# Substitutions in a minibinder against an Hpt domain-containing protein

The target is an Hpt domain-containing protein from Ferrimonas.

Target sequence: MGQQGVIMAGVMDKDKIAQLAQDAGEDMLPMLLEVFLEELVHSQQELAQAGSAELAPVAHKIKGSAATFGASALYNASGTLESVAKGIEVGDPGILKHECLEIIQRTLQIYKSEFNIGQ

Starting binder sequence: NVLTEEELKKLGKREVHAIFVFAEKLREAFKKKGYDTQEEEVQRFVEKFIKKLAKTYNEELKEVLEENEKNQ

Predicted structure:
Amino acid sequence: MGQQGVIMAGVMDKDKIAQLAQDAGEDMLPMLLEVFLEELVHSQQELAQAGSAELAPVAHKIKGSAATFGASALYNASGTLESVAKGIEVGDPGILKHECLEIIQRTLQIYKSEFNIGQ
Amino acid sequence: NVLTEEELKKLGKREVHAIFVFAEKLREAFKKKGYDTQEEEVQRFVEKFIKKLAKTYNEELKEVLEENEKNQ
Repeated sequence: MGQQGVIMAGVMDKDKIAQLAQDAGEDMLPMLLEVFLEELVHSQQELAQAGSAELAPVAHKIKGSAATFGASALYNASGTLESVAKGIEVGDPGILKHECLEIIQRTLQIYKSEFNIGQ
Repeated sequence: NVLTEEELKKLGKREVHAIFVFAEKLREAFKKKGYDTQEEEVQRFVEKFIKKLAKTYNEELKEVLEENEKNQ
């Protein structure tokens, strides 16, 4: 087990990552993941600074990236934040924003560890 | 860029921006690995991935609307 072969509790969907590697080529997967994580750091800062009007569109962007790269916990958290920010679902957008920020941080840590993506 | 006007019309401004940033970062990553970013194979890979992202963004919006209808 050269990498961490165990998916973390709903943070990483290994089936979706395997499908991405199959579609893009296994040699390209590390590069794609590196780009994902770089953009996720930017999105974390964008979300942290987002006012009420920006929550839904920022969350939607994060949700789409999470779906593409198998970040399941982030997909669910950003999807809920988007729905609440749009008034489609009942919830506290401030609490959900904070939870989404924490899940971004956990996703960054797990993906960097699992794929040995540098500092 | 390689997205058609039709594909662009289905996306929000933030999604279009994110797609172009991914494309730019992908080309930069290819360059760091020694590829010529003007090469057809690099351009085709970037195009293919960008279209996958655009499709995913569009499908996620549709799913949210459909889930709301089912949950009512």

All structures and effects on binding described here are computed, and none has been tested experimentally.

1. The first round changes binder leucine 26 to phenylalanine and leucine 61 to glycine. Leu26, in helix 1, rests against target Leu32, while Leu61, in helix 2, grazes target His60 and Lys86. Predicted binding shows no clear shift, and the starting design remains the baseline. Phe26 keeps the Leu32 contact and reaches target Val35, and Gly61 still skims His60. This hydrophobic patch seems to accept a larger side chain, although the two effects could offset each other.

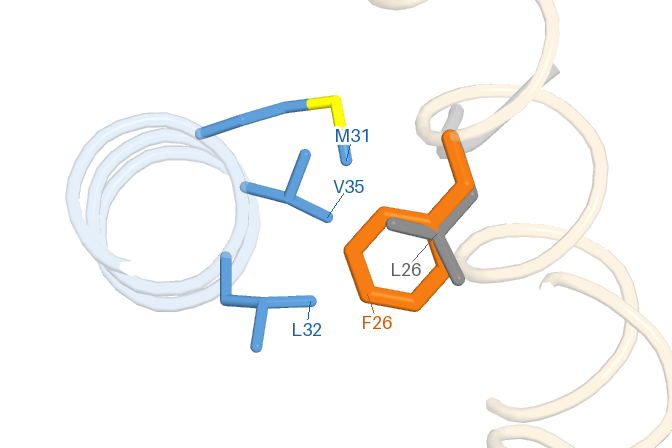
Leucine 26 to phenylalanine beside target Met31, Leu32 and Val35, with the old side chain gray, the new one orange and target residues blue. Dashes in these pictures mark polar contacts in a single prediction; the description keeps to bonds found in a majority of the models.

2. This round combines binder glutamate 15 to histidine, lysine 33 to valine, lysine 48 to phenylalanine and glutamate 60 to aspartate. Glu15 lies against target His60, Lys33 against Met31, and Lys48 just brushes Asp23. Glu60 meets target Lys63 and Ala67 and hydrogen-bonds to Tyr75. Grafting the set onto the baseline loosens its predicted grip. The variant cannot be placed reliably on the target, and no substitution can be singled out.

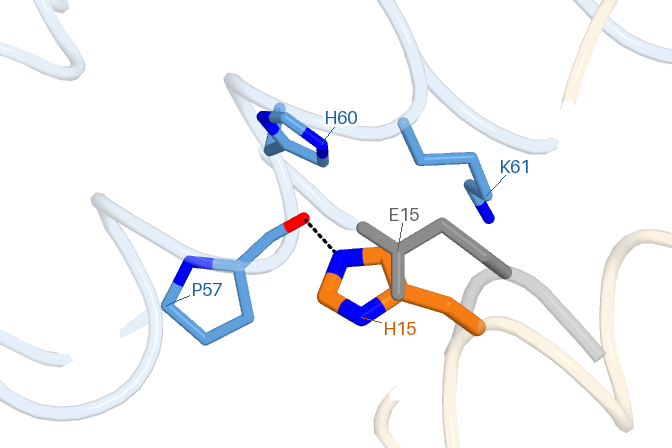
Glutamate 15 to histidine, with target Pro57, His60 and Lys61.

3. The binder substitutions are phenylalanine 22 to tryptophan, lysine 33 to valine, lysine 52 to glutamate and tyrosine 57 to isoleucine. Phe22 nestles among target Val35, Phe36, Glu39 and Phe69. Lys33 touches target Met31, Lys52 forms a salt bridge with Asp23, and Tyr57 lies along Lys61 and Gly64 while hydrogen-bonding to Ser65. Their joint effect is to weaken predicted binding. No dependable complex emerges, and crowding by the tryptophan, repulsion from Asp23 or loss of the tyrosine could each contribute.

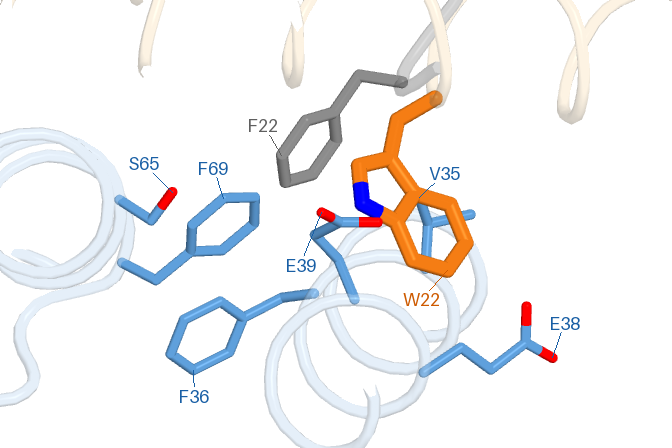
Phenylalanine 22 to tryptophan, superposed on the baseline pose, with target Val35, Phe36, Glu38, Glu39, Ser65 and Phe69.

4. Binder glutamate 15 to histidine is now made alone, at the helix 1 position adjoining target His60. Predicted binding moves downward, and the binder's placement becomes uncertain. This substitution could therefore account for the decline in round 2, without clearing its companions. A carboxylate plausibly suits the neighborhood of target His60 and Lys61 better than a mostly neutral ring does.

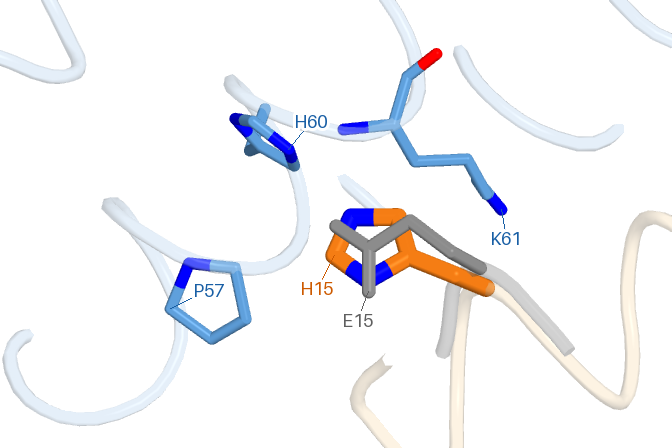
Glutamate 15 to histidine near target Pro57, His60 and Lys61.

5. This round changes binder lysine 13 to glutamate, glutamate 15 to methionine, tyrosine 35 to phenylalanine and tyrosine 57 to phenylalanine. Lys13 has no lasting target contact, and Tyr35, in a loop, grazes target Met28. Glu15 adjoins target His60, and Tyr57 meets Lys61, Gly64 and Ser65. With these grafted on, the modeled grip loosens, leaving no trustworthy pose. Losing the Glu15 charge or the Tyr57 hydroxyl may matter, but the effects cannot be separated.

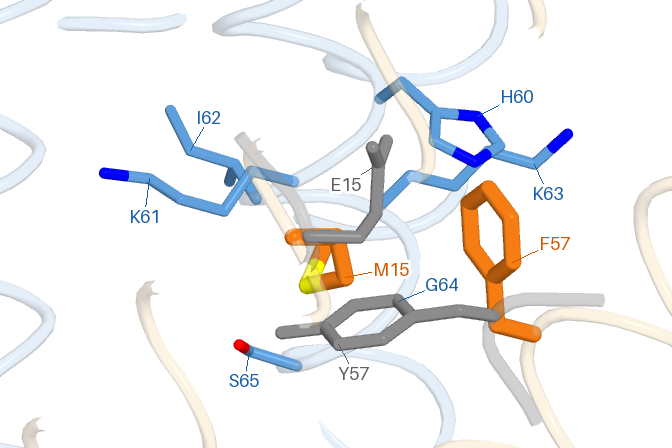
Tyrosine 57 to phenylalanine and glutamate 15 to methionine, superposed on the baseline pose, with target His60 through Ser65.

6. Binder alanine 18 to phenylalanine enlarges a helix 1 residue that touches target Lys61. The substitution leaves predicted binding about as it is and is not retained. The ring reaches target Glu39 and Ser65 as well as Lys61, while binder Tyr57 trades its hydrogen bond to Ser65 for one to the Lys61 backbone. There appears to be room here, but covering polar groups with a hydrophobic ring may earn little.

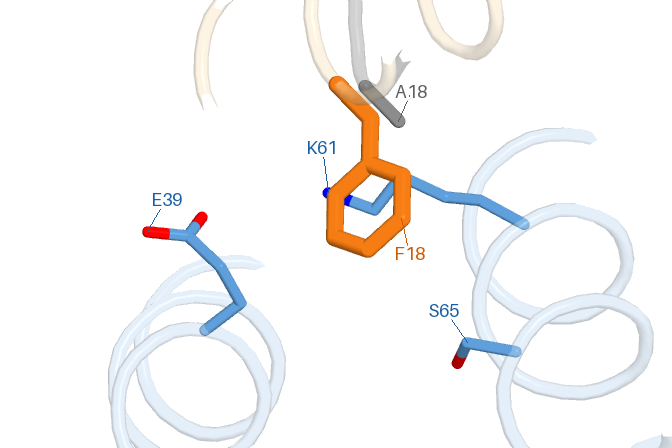
Alanine 18 to phenylalanine, with target Glu39, Lys61 and Ser65.

7. Binder asparagine 1 to methionine accompanies phenylalanine 22 to valine. Asn1 makes no persistent target contact, whereas Phe22, in helix 1, occupies the site formed by target Val35, Phe36, Glu39 and Phe69. Predicted binding falls steeply, and no credible complex forms. The valine is the likelier cause, being too short to span the space the ring fills, although it is not tested alone.

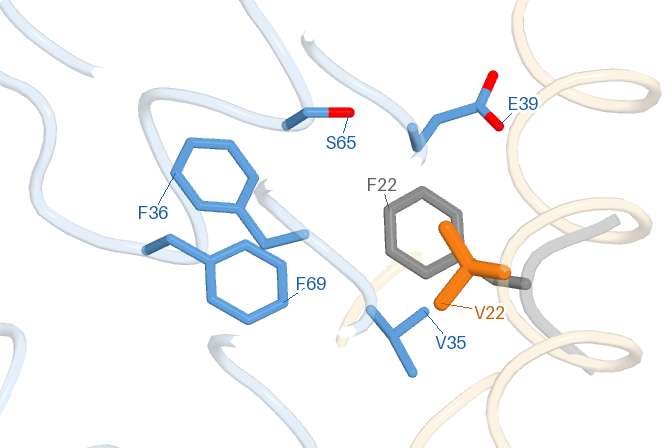
Phenylalanine 22 to valine, superposed on the baseline pose, with target Val35, Phe36, Glu39, Ser65 and Phe69.

8. Binder alanine 18 to isoleucine revisits the position beside target Lys61. Grafted onto the baseline, it leaves the predicted grip essentially unchanged and is set aside. Ile18 still touches only Lys61. Elsewhere, binder Lys48 and Lys52 gain contacts with target Asp23 and Leu20, while binder Arg14 and Tyr57 lose theirs with target Val58 and Ser65. As with phenylalanine, extra bulk seems tolerated but unrewarded.

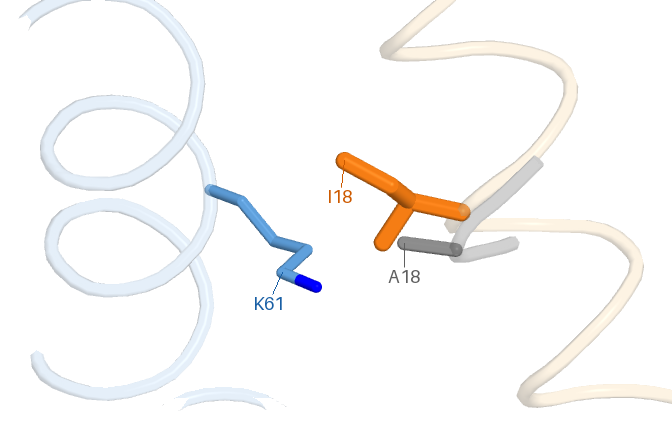
Alanine 18 to isoleucine beside target Lys61.

9. Binder glutamate 60 to leucine replaces a helix 2 residue that contacts target Lys63 and Ala67 and hydrogen-bonds to Tyr75. The substitution does little to predicted binding, and the baseline stands. Leu60 retains only the Lys63 contact, and binder Tyr57 loses its bond to target Ser65. These interactions seem dispensable here, perhaps because exposed hydrogen bonds gain little over bonds to water.

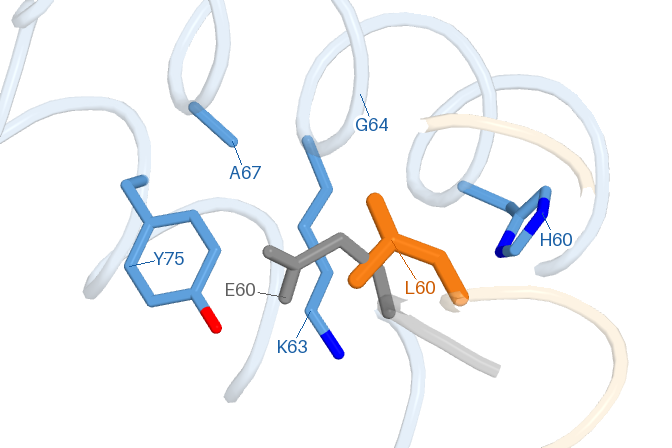
Glutamate 60 to leucine, with target His60, Lys63, Gly64, Ala67 and Tyr75.

10. Binder glutamate 15 to arginine reverses the charge next to target His60. The predicted direction of binding is downward, and the variant finds no well-defined position. Arginine may be repelled by nearby target Lys61, but since histidine also lowers the prediction, loss of the carboxylate is the more general explanation.

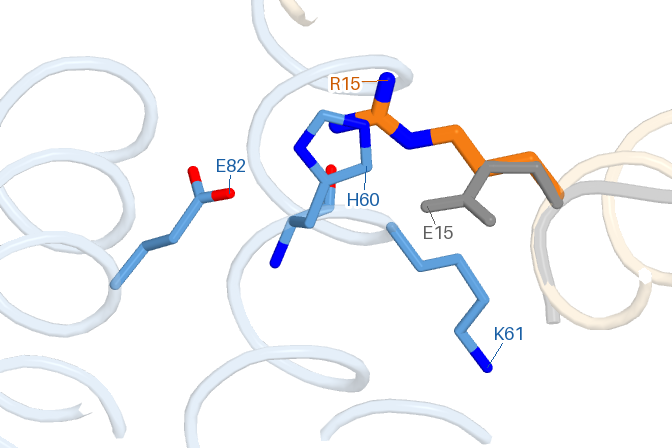
Glutamate 15 to arginine, superposed on the baseline pose, with target His60, Lys61 and Glu82.

11. Binder phenylalanine 22 to leucine puts an aliphatic side chain in place of the ring among target Val35, Phe36, Glu39 and Phe69. Grafting it onto the baseline loosens the expected grip, and the arrangement of the complex becomes doubtful. Hydrophobicity alone appears insufficient. Together with the valine and tryptophan variants, this suggests a site matched to the size and flat shape of phenylalanine.

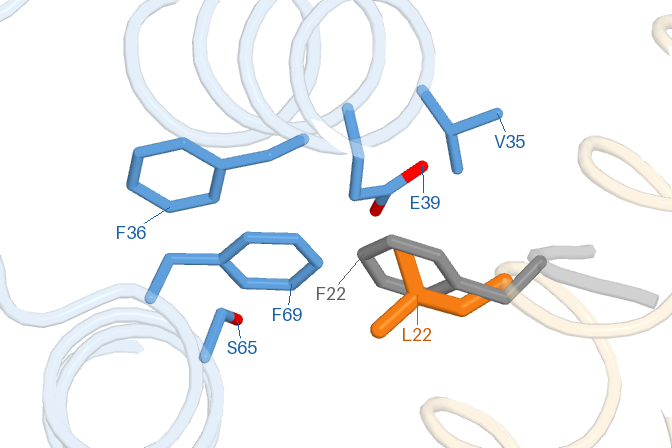
Phenylalanine 22 to leucine, with target Val35, Phe36, Glu39, Ser65 and Phe69.

12. Binder threonine 56 to serine removes a methyl group from a helix 2 residue in marginal contact with target Gly64, Ala67 and Thr68. The substitution greatly strengthens predicted binding, and the variant becomes the baseline. Ser56 settles against Gly64 and hydrogen-bonds to Thr68, while binder Lys52 gains contact with target Leu20. Glycine leaves the target helix open to close approach, and the unbranched serine probably fits that narrow space while orienting its hydroxyl more freely.

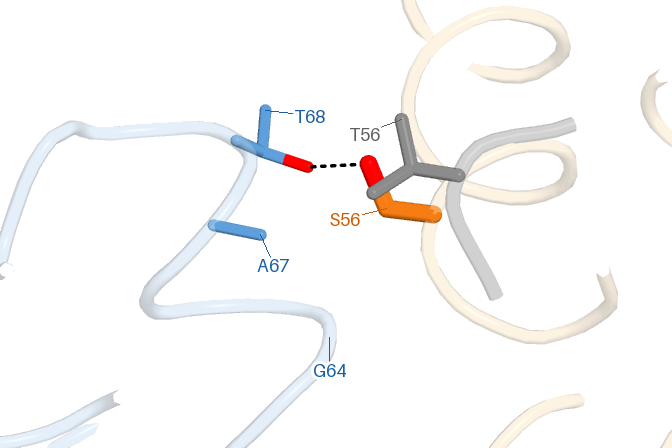
Threonine 56 to serine, with target Gly64, Ala67 and Thr68.

13. This round changes binder asparagine 1 to serine, tyrosine 35 to phenylalanine and glutamate 39 to serine, all in loops, along with glutamate 63 to lysine in helix 2. None of the original residues touches the target consistently. Predicted binding moves upward, and the whole set is carried forward. The replacements also lack stable contacts, although binder Ser56 gains a hydrogen bond to the target Gly64 backbone and binder Glu15 loses its contact with target His60. The contacts do not clearly explain the gain.

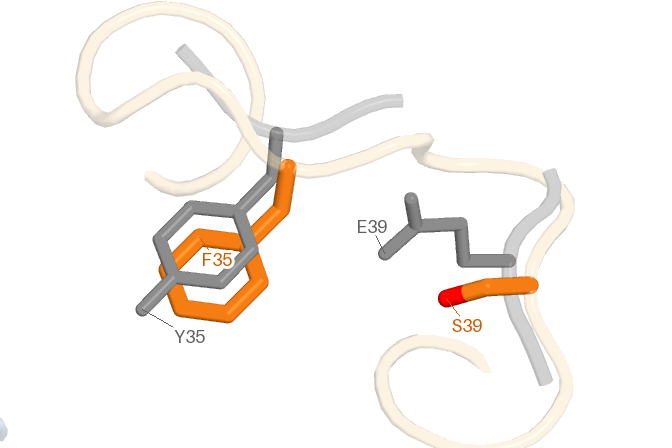
Tyrosine 35 to phenylalanine and glutamate 39 to serine, with no target residue close enough to be drawn.

14. The binder substitutions are leucine 26 to glutamine, phenylalanine 30 to valine, lysine 33 to methionine and serine 56 to aspartate. Leu26 and Phe30 together cover target Met28, Met31 and Leu32, Lys33 grazes target Asp27, and Ser56 hydrogen-bonds to Gly64 and Thr68. Adding these to the baseline sharply loosens its predicted grip, and no reliable pose results. Reduced hydrophobic cover and a charge in the tight space at position 56 are both plausible causes.

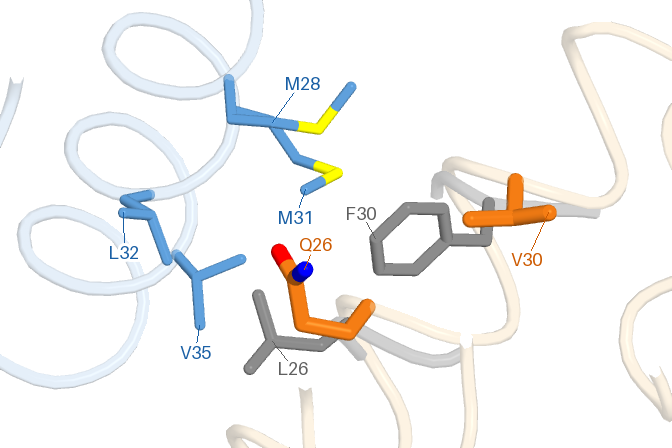
Leucine 26 to glutamine and phenylalanine 30 to valine, superposed on the baseline pose, with target Met28, Met31, Leu32 and Val35.

15. Binder glycine 12 to alanine is paired with lysine 33 to arginine, both in helix 1. Gly12 has no regular target contact, and Lys33 only brushes target Asp27. The pair strengthens predicted binding and joins the baseline. Arg33 lies against target Met31 and forms a salt bridge with Glu34, while Ala12 stays clear of the target. Binder Leu3 now reaches target Lys86, and binder Leu11 reaches Pro57 and His60, though contacts with target Glu39, Val58 and Lys61 are lost elsewhere. The salt bridge and alanine's preference for helices may both help, but neither is isolated.

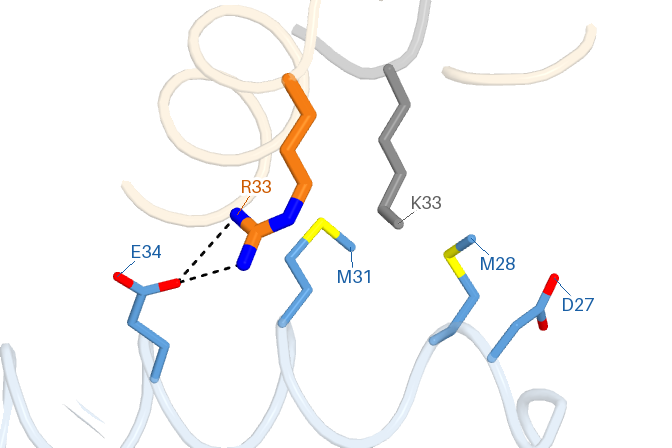
Lysine 33 to arginine, with target Asp27, Met28, Met31 and Glu34.

16. This round changes binder serine 1 to asparagine, alanine 29 to asparagine, arginine 33 to aspartate and serine 56 to glutamate. Ser1 skims target Lys86, Gly87 and Ile88. Ala29 and Arg33 touch target Met31, Arg33 also pairs with Glu34, and Ser56 bonds to Thr68. Predicted binding drops steeply, with no convincing placement of the binder. Asp33 would face a like charge at Glu34, and Glu56 may be too large for its site, but their shares are unknown.

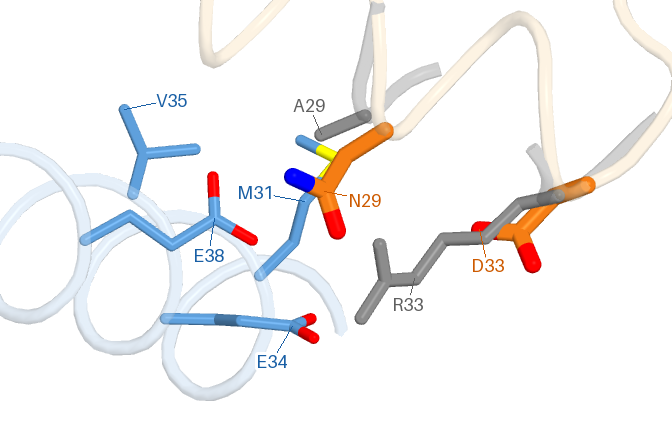
Arginine 33 to aspartate and alanine 29 to asparagine, superposed on the baseline pose, with target Met31, Glu34, Val35 and Glu38.

17. Binder alanine 29 to leucine extends a helix 1 side chain resting on target Met31. Grafting it onto the baseline leaves the computed grip much the same, and it is not kept. Leu29 adds contact with target Glu34, while binder Leu26 exchanges target Met31 for Val35. Binder Phe49 and Glu67 also gain contacts with target Thr68 and Lys86. The larger residue may mostly redistribute packing over a patch that is already covered.

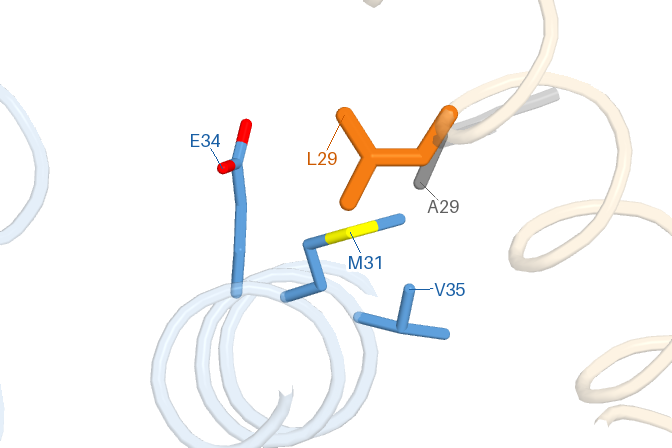
Alanine 29 to leucine, with target Met31, Glu34 and Val35.

18. Binder lysine 10 to asparagine shortens a helix 1 residue that leans on target Pro57. This leaves predicted binding roughly as it is, and the baseline keeps its lysine. Asn10 makes no lasting target contact, while binder Glu67 gains a salt bridge to target Lys86. The Pro57 contact is probably minor, or else offset by that bridge.

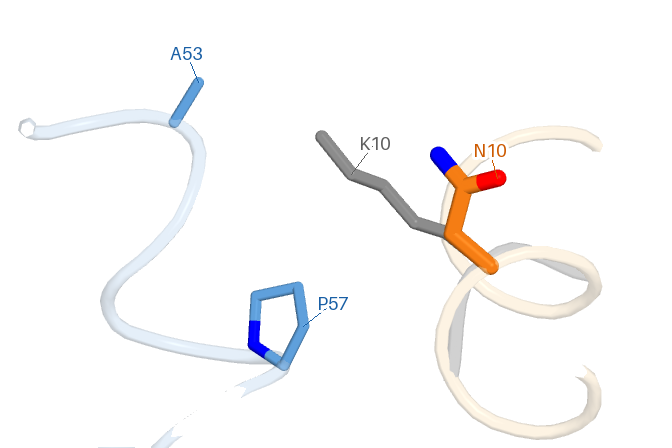
Lysine 10 to asparagine, with target Ala53 and Pro57.

19. The binder substitutions are glutamate 15 to valine, leucine 26 to valine, glutamate 60 to leucine and asparagine 71 to threonine. Glu15 now hydrogen-bonds to target His60, and Leu26 meets Met31 and Leu32. Glu60 pairs with target Lys63 and bonds to Tyr75, while Asn71 grazes Ile88. Predicted binding moves far downward, and the baseline stands. The binder adopts a different pose in which none of the new residues holds a target contact. Earlier rounds make the loss of Glu15 a likely contributor, whereas Leu60 alone was tolerated on the starting design.

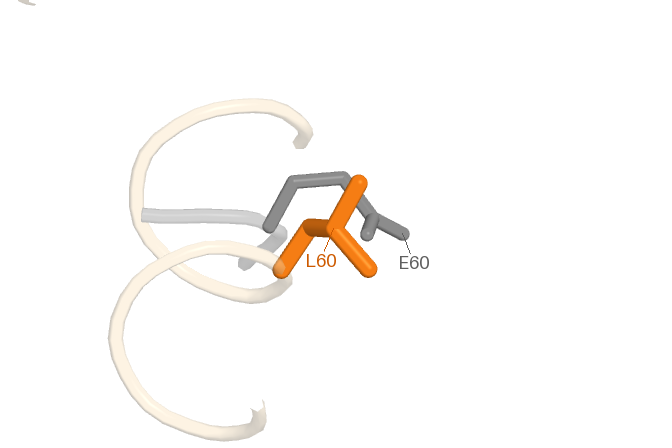
Glutamate 60 to leucine, with the baseline binder superposed on the variant's pose and no target residue close enough to be drawn.

The best design overall is that of round 15, which carries Ser1, Ala12, Arg33, Phe35, Ser39, Ser56 and Lys63 from rounds 12, 13 and 15. It is predicted to bind far better than the starting design, and its interface is modeled with confidence.

Final binder sequence: SVLTEEELKKLAKREVHAIFVFAEKLREAFKKRGFDTQSEEVQRFVEKFIKKLAKSYNEELKKVLEENEKNQ

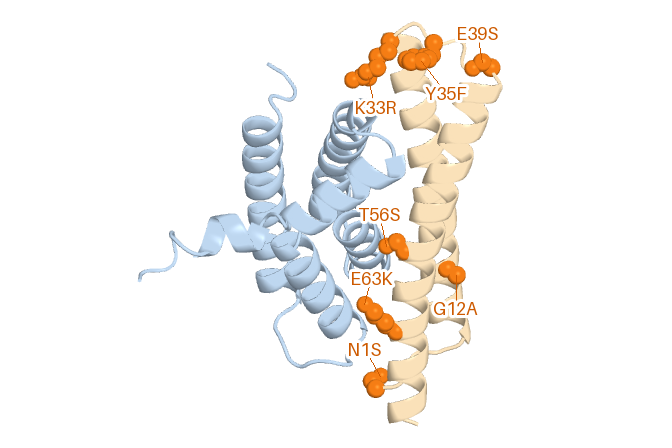
The final complex, with the target pale blue, the binder pale orange and side chains that differ from the start as orange spheres.

The predictions favor a hydrophobic center with close-fitting polar contacts around it. Binder position 22 is best served by phenylalanine, set against target Val35, Phe36 and Phe69. Binder Leu26, Phe30, Phe45 and Phe49 extend the nonpolar cover over target Met28, Met31 and Leu32, although their individual contributions are untested. Facing target Gly64 and Thr68, position 56 favors a small, unbranched hydrogen-bonding residue, and serine there gives the only large predicted gain traceable to a single substitution. Beside target His60, position 15 favors glutamate.

The best model also places binder Tyr57 along target Lys61, Gly64 and Ser65, and sets binder Arg14, Lys25, Arg33 and Lys52 opposite target Glu46, Glu39, Glu34 and Asp23, respectively. Support for these features comes from modeled contacts and combined substitutions only. Binder positions 10, 18, 29 and 60 tolerate some change without predicted benefit. The predictions argue most clearly against replacing Glu15 or Phe22. More tentatively, they disfavor acidic residues at positions 33, 52 and 56, and smaller or polar residues at positions 26 and 30.